The target is an MPN domain-containing protein from Pseudomonadota.

Target sequence: MSDDEIIHHALCILEERLNKPDYVVNSPTDVARYLKLHYEGLEYESFRVMFLNSQHGLIRLKELFRGTINSAAIYPREVVKAALAFNAAAVVLSHNHPSGDPKPSQADRHITRHLVDALKLIDVKVLDHIVVGGNDSYSFAEHGLM

Starting minibinder sequence: SAEEELEALMRALVRLAARRARRLGGKRAARRVLLELINEMPDLSDDLFMKMLRRFVRRVATGSDGDDDDDD

Backbone model:
């Protein structure tokens, strides 16, 4: 079994778990594992959102932006559009740092606040923002930034 | 100015969209109407986009069909 086949199998297992009601809220370790696998080997920054239904089951993980992430690159319009199209009730925001250091920048904090404000207007709760750096991750919620 | 004209158009489209959303009823319908409104106005700046969102949500929630000239 190739490395790609092993990763795909692991993602299928995690998605089946994450589709269950409230699993996302109750198992942050598996959320981090899921995201780390999706970011495995990426050499560029990618901003991806987990869209969740009203029972907090995973609907979709979608990449919304690529390249250097800053406040000018992440548009609330696109996140709001996707949330409406998927009929999401909640989201988990995420992106990666190819450097391997998951510590959020000041720009990451500002973008997160802006997106929380926009999504609140349409009753979509931002549960967390997970930054992935190699095998490490950083949760805004765990560090009191949410 | 061109920005003032775009904002006036946005306000008019918000009024029509909010009325349609209220007529259809329910949160699902309002979300679909809002998505359509966003797609009708792809060129709004981030500031105008946020203003559009706030105005739409307020009009749908309060049922205000009247004058909303004292916005912000």
């Amino acid at each position: 079994m190739s490395d790609d086949e092993i990763i795909h199998h692991a993602l299928c297992i995690l998605e089946e778990r994450l589709n269950k009601p409230d699993y996302v809220v109750n198992s942050p370790t598996d959320v981090a594992r899921y995201l780390k696998l999706h970011y495995e080997g990426l050499e560029y920054e990618s901003f991806r959102v987990m869209f969740l239904n009203s029972q907090h089951g995973l609907i979709r993980l979608k990449e919304l932006f690529r390249g250097t992430i800053n406040s000018a690159a992440i548009y609330p319009r696109e996140v709001v559009k996707a949330a409406l199209a998927f009929n999401a009730a909640a989201v988990v925001l995420s992106h990666n740092h190819p450097s391997g250091d998951p510590k959020p920048s000041q720009a990451d904090r500002h973008i997160t606040r802006h997106l929380v404000d926009a999504l609140k207007l349409i009753d979509v709760k931002v549960l967390d923002h997970i930054v992935v750096g190699g095998n490490d991750s950083y949760s805004f919620a765990e560090h009191g930034l949410m | 100015s061109a920005e003032e004209e775009l904002e006036a158009l946005m306000r008019a489209l918000v009024r029509l969209a909010a009325r349609r959303a209220r007529r259809l009823g329910g949160k699902r319908a309002a979300r679909r109407v809002l998505l359509e409104l966003i797609n009708e106005m792809p060129d709004l700046s981030d500031d105008l986009f946020m203003k559009m969102l706030r105005r739409f949500v307020r009009r749908v929630a309060t049922g205000s069909d009247g004058d909303d000239d004292d916005d912000d």

All structures and effects on binding described here are computed predictions, not measurements.

## Mutant 1

In the starting binder, our parent sequence, L34 in helix 2 rests on target L84. In helix 3, F49 meets target R77 and V80, and R54 meets target L121. What happens with L34N, F49L and R54Y?

Result: The modelled interface deteriorates sharply, and the binder can no longer be placed reliably. Lost hydrophobic packing is a plausible cause, though no single substitution can be blamed.

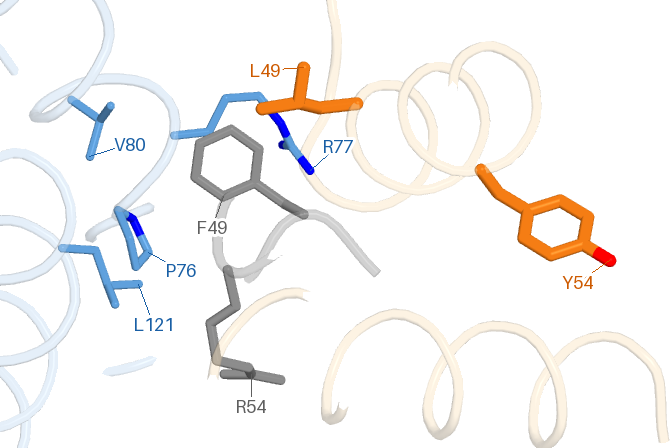
F49L and R54Y overlaid on the parent pose near target P76, R77, V80 and L121, with old side chains gray, new ones orange and target residues blue. The close-ups each come from a single predicted structure, whose polar contacts are dashed; only those that persist from model to model count as bonds in the text.

## Mutant 2

Binder L35, in helix 2, lies against target K81, L84 and A85, while F49 covers target R77 and V80. How do L35R and F49L fare?

Result: The modelled interface deteriorates greatly. R35 loses target K81, and L49 trades target V80 for P76. New contacts elsewhere, including a hydrogen bond from binder N39 to target K81, do not compensate. Arginine may be unwelcome beside that lysine, or leucine too small to replace the ring.

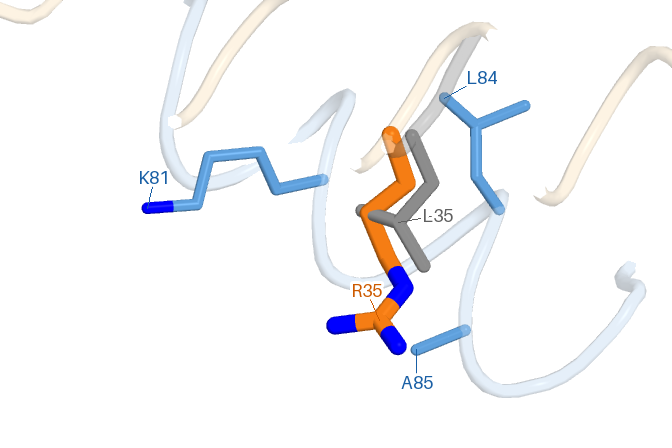
L35R beside target K81, L84 and A85.

## Mutant 3

Binder R31, in helix 2, touches target L84 and hydrogen-bonds to target N87 and the backbone of A88 and I122. In helix 3, L53 contacts target V80 and L121, and V57 grazes L121. What follows from R31L, L53K and V57A?

Result: The modelled interface deteriorates severely, leaving no dependable pose. Leucine cannot supply arginine's side-chain hydrogen bonds, and lysine brings charge to a nonpolar patch. Either could contribute.

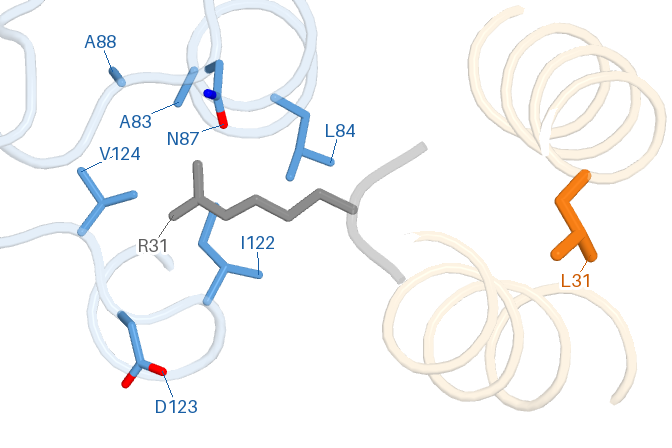
R31L overlaid on the parent pose near target L84, N87, A88 and I122.

## Mutant 4

In binder helix 2, K27 forms a salt bridge with target D123, and I38 leans on target K81. What do K27Q and I38S do?

Result: The modelled interface is essentially unchanged, and the parent sequence is kept. Q27 only brushes target D123, S38 still meets target K81, and binder N39 gains a hydrogen bond to that lysine. Either the salt bridge and isoleucine's bulk matter little, or the new bond offsets their loss.

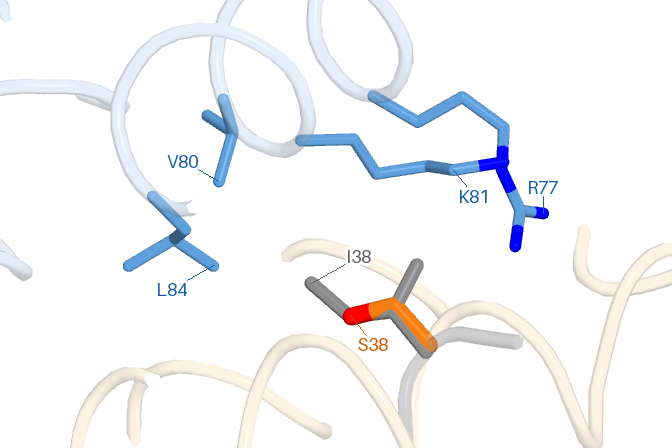
I38S among target R77, V80, K81 and L84.

## Mutant 5

Binder L34 touches target L84, F49 touches target R77 and V80, and the backbone of binder loop residue L44 hydrogen-bonds to R77. What is the effect of L34Q, L44Y and F49R?

Result: There is a large deterioration in the modelled interface, and the binder's placement becomes uncertain. Polar replacements at 34 and 49 probably undermine packing, and R49 may also repel target R77.

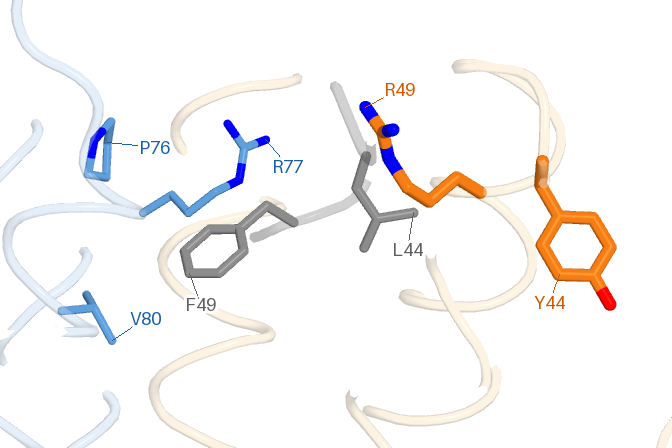
F49R and L44Y overlaid on the parent pose near target P76, R77 and V80.

## Mutant 6

Binder loop residue D43 has no lasting target contact, and D46 in helix 3 just reaches target Y75 and P76. What comes of D43G and D46Y?

Result: The modelled interface improves greatly, and both substitutions enter the parent sequence. Y46 lies against target P76 and H114 and hydrogen-bonds to the H114 backbone. Binder N39 bonds to target K81, M50 reaches target D117, and the backbone bond to target R77 passes from binder L44 to I38. Tyrosine's ring and hydroxyl offer the likeliest explanation, although G43, still without a steady contact, may help the loop adjust.

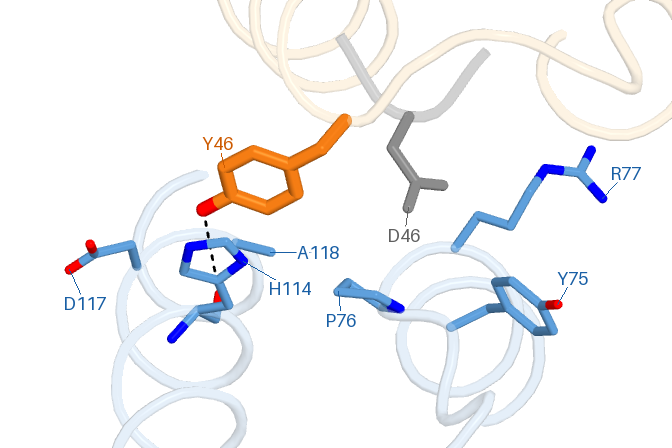
D46Y beside target Y75, P76, H114 and D117.

## Mutant 7

In the new parent sequence, K27 grazes target D123, R28 in helix 2 rests on target N87, and L53 on target L121. How does it respond to K27V, R28Y and L53A?

Result: The modelled interface deteriorates markedly. V27 has no steady partner, Y28 and A53 scarcely reach theirs, and binder I38 loses its backbone bond to target R77. Thinner packing from both helices is the probable cost.

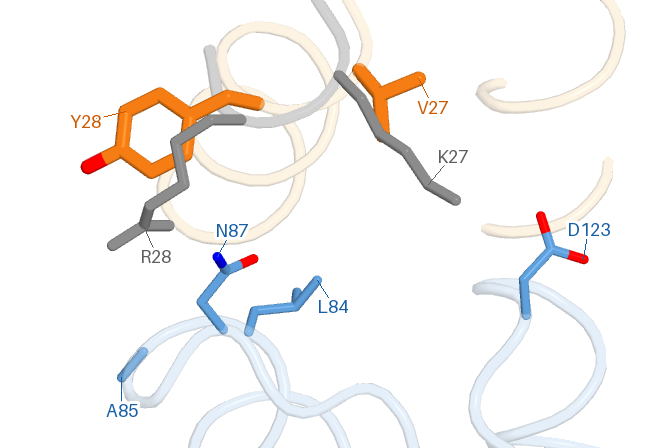
R28Y and K27V near target L84, A85, N87 and D123.

## Mutant 8

Binder R31 hydrogen-bonds to target N87, A88 and I122, Y46 sits against target P76 and H114, and R54 meets target L121. What should we expect from R31E, Y46T and R54V?

Result: The modelled interface deteriorates steeply, with no trustworthy pose to inspect. Glutamate's side chain cannot donate hydrogen bonds to backbone carbonyls, and threonine and valine may be too short to preserve the other contacts.

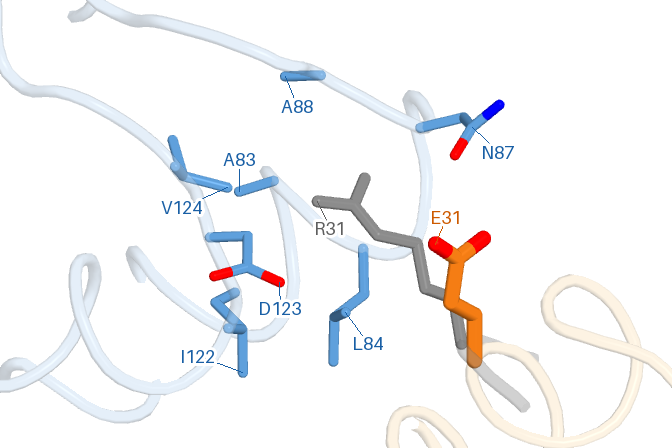
R31E overlaid on the parent pose near target N87, A88, I122 and D123.

## Mutant 9

Take the same binder positions: R31 at target L84, N87, A88 and I122, Y46 at target P76 and H114, and R54 at target L121. What about R31S, Y46N and R54Y?

Result: Again the modelled interface deteriorates greatly. S31 makes none of arginine's hydrogen bonds, N46 keeps target P76 but loses H114, and Y54 still contacts target L121. Binder N39 also loses its bond to target K81. The pattern points toward the shortened side chains at 31 and 46, without separating their effects.

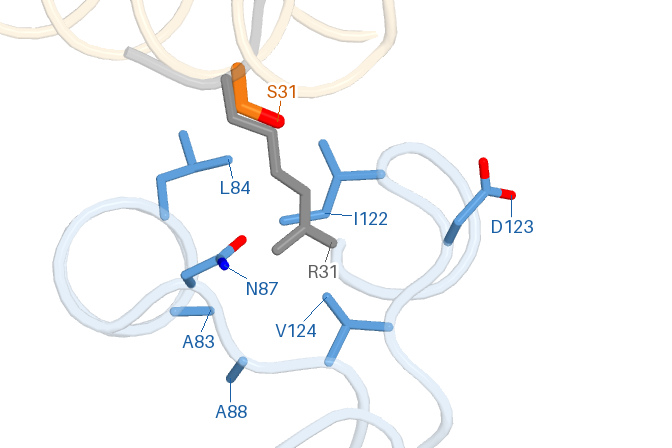
R31S among target L84, N87, A88 and I122.

## Mutant 10

Binder I38 touches target K81 and bonds through its backbone to target R77. Its helix 2 neighbor N39 hydrogen-bonds to K81, and Y46 engages target P76 and H114. Where do I38M, N39D and Y46R lead?

Result: The modelled interface deteriorates heavily, and no reliable arrangement emerges. Aspartate might seem suited to target K81, but any benefit is outweighed, perhaps by exchanging the ring at 46 for a positive charge near target R77.

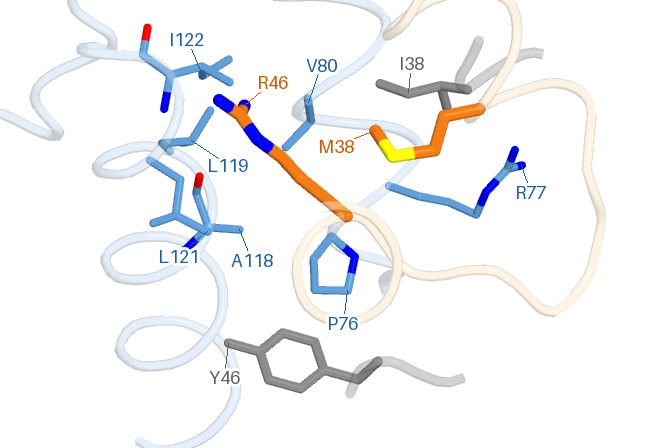
Y46R and I38M overlaid on the parent pose near target P76, R77, V80 and A118.

## Mutant 11

Along binder helix 2, R28 contacts target N87, L34 target L84, and I38 target R77 and K81. What do R28K, L34M and I38A produce?

Result: A major deterioration of the modelled interface follows, with the pose left uncertain. Each substitution keeps its broad chemical class, so side-chain shape may matter, but there are no dependable contacts to explain the loss.

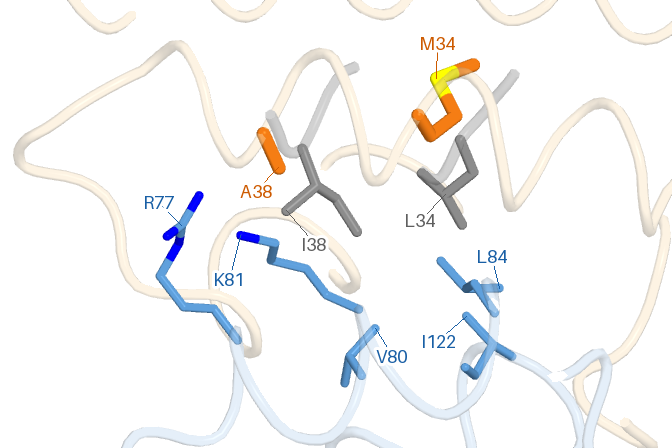
I38A and L34M overlaid on the parent pose near target R77, K81 and L84.

## Mutant 12

Binder L34 rests on target L84, and loop residue P42 skims target R77. How do L34F and P42G affect the complex?

Result: The modelled interface deteriorates sharply. F34 reaches target I122 as well as L84, and G42 still skims R77. However, binder R31 loses its bond to the target I122 backbone, and I38 exchanges its bond to target R77 for packing. The larger ring may crowd R31, or glycine may loosen the loop.

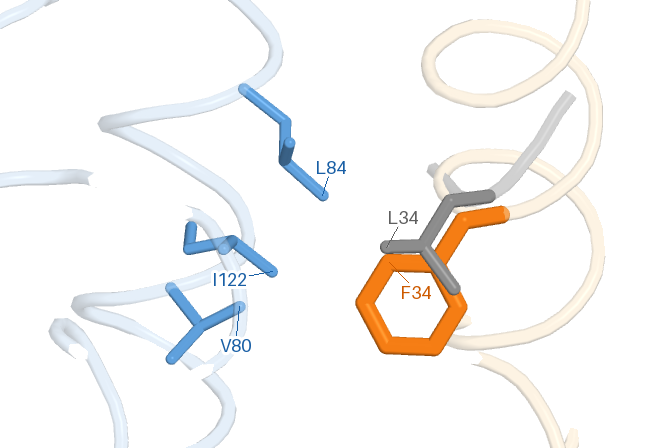
L34F beside target V80, L84 and I122.

## Mutant 13

Binder L35 covers target K81, L84 and A85, I38 meets target R77 and K81, and R54 touches target L121. What happens with L35N, I38V and R54Y?

Result: The modelled interface deteriorates severely, and the binder finds no convincing position. As in mutant 2, a polar residue at 35 may suit this nonpolar surface poorly, though other substitutions accompany it both times.

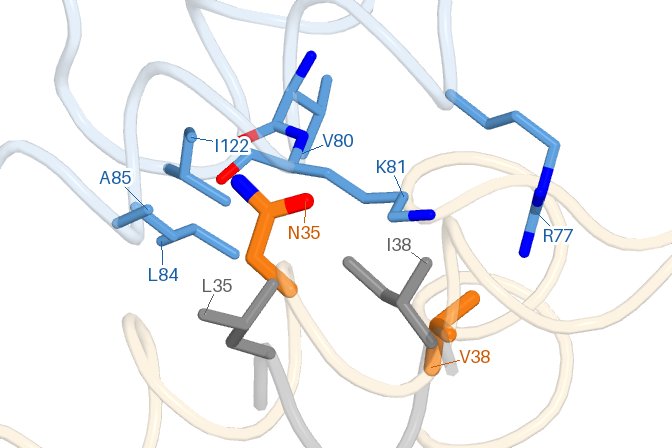
L35N and I38V overlaid on the parent pose near target K81, L84 and A85.

## Mutant 14

Binder A18, in helix 1, makes no steady target contact, while Y46 lies on target P76 and H114. What is the outcome of A18S and Y46E?

Result: The modelled interface deteriorates, plainly but not drastically. E46 retains target P76 and hydrogen-bonds to H114, but no longer packs against it. Binder M50 loses target D117 and L121, while binder K27 and L53 regain target D123 and V80, respectively. A hydrogen bond apparently cannot replace the ring's packing, although S18 could also play a part.

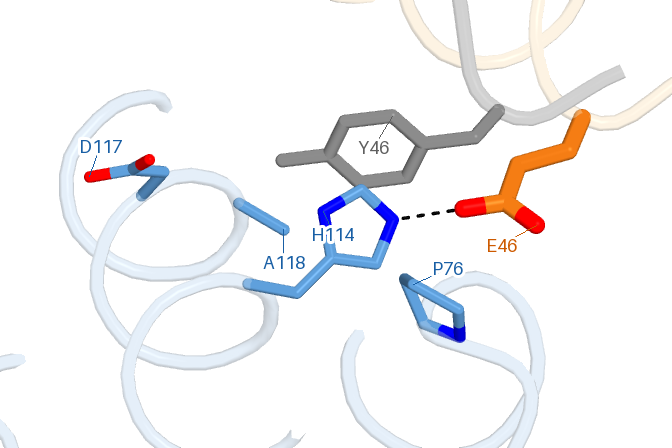
Y46E among target P76, H114, D117 and A118.

## Mutant 15

Binder E5 and R23, in helix 1, have no lasting target contacts, and V57 only brushes target L121. How do E5A, R23A and V57R fare?

Result: The modelled interface improves, and all three substitutions join the parent sequence. R57 lies along target L121, hydrogen-bonds to its backbone and forms a salt bridge with target D123. Neither alanine gains a contact, so arginine's reach and charge are the likely cause, though V57R is not tested alone.

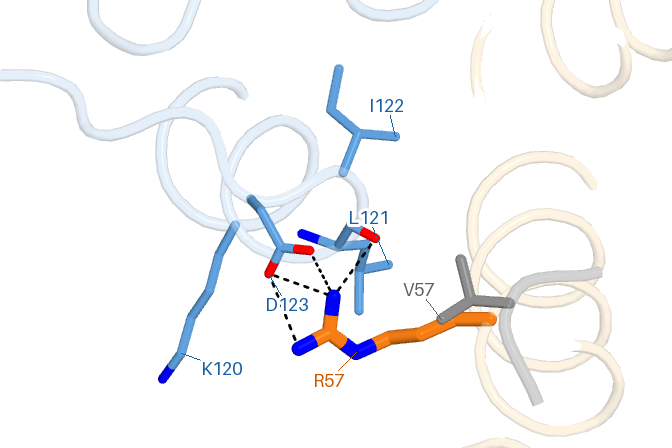
V57R beside target K120, L121, I122 and D123.

## Mutant 16

Binder K27 grazes target D123, L53 rests on target L121, and R57 engages both. What follows from K27F, L53Q and R57H?

Result: The modelled interface deteriorates greatly, and the pose is no longer reliable. Histidine, shorter and mostly neutral, probably cannot maintain the salt bridge, while glutamine is a less hydrophobic partner for target L121.

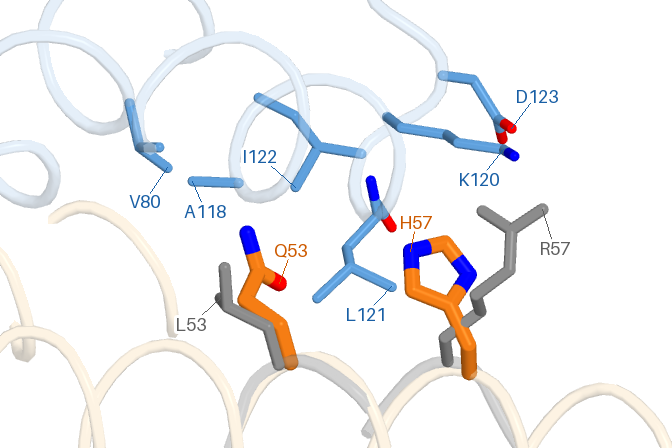
R57H and L53Q overlaid on the parent pose near target V80, L121 and D123.

## What the predictions favor

The best design is mutant 15, which carries E5A, R23A, D43G, D46Y and V57R. Its interface is confidently modelled and greatly improved over the start.

Final sequence: SAEEALEALMRALVRLAARRARALGGKRAARRVLLELINEMPGLSYDLFMKMLRRFRRRVATGSDGDDDDDD

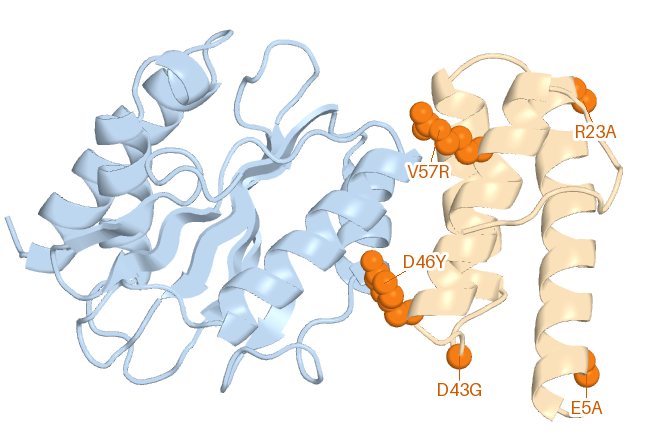
The final complex, with the target pale blue, the binder pale orange and side chains that differ from the start as orange spheres.

Because every mutant combines substitutions, preferences at single positions are inferences. On binder helix 2, the predictions favor arginine at 31, a long hydrogen-bond donor for target N87 and the backbone of A88 and I122. They also favor leucines at 34 and 35 around target L84. Binder R28 adds contact with target N87, and I38 and N39 with target K81. Binder positions 27 and 38 tolerate at least the pairing of glutamine and serine.

On helix 3, the predictions favor tyrosine at 46 against target P76 and H114, phenylalanine at 49 against target R77 and V80, and nonpolar M50 and L53, alongside R54, around target L121. Arginine at 57 extends this surface to the L121 backbone and the charge of target D123.

The changes to avoid, according to the predictions, are polar or charged residues at binder positions 34, 35, 49 and 53, shorter side chains at 31 or 57, and loss of the ring at 46. Extra bulk at 34 also warrants caution, since added packing there may come at the expense of hydrogen bonds.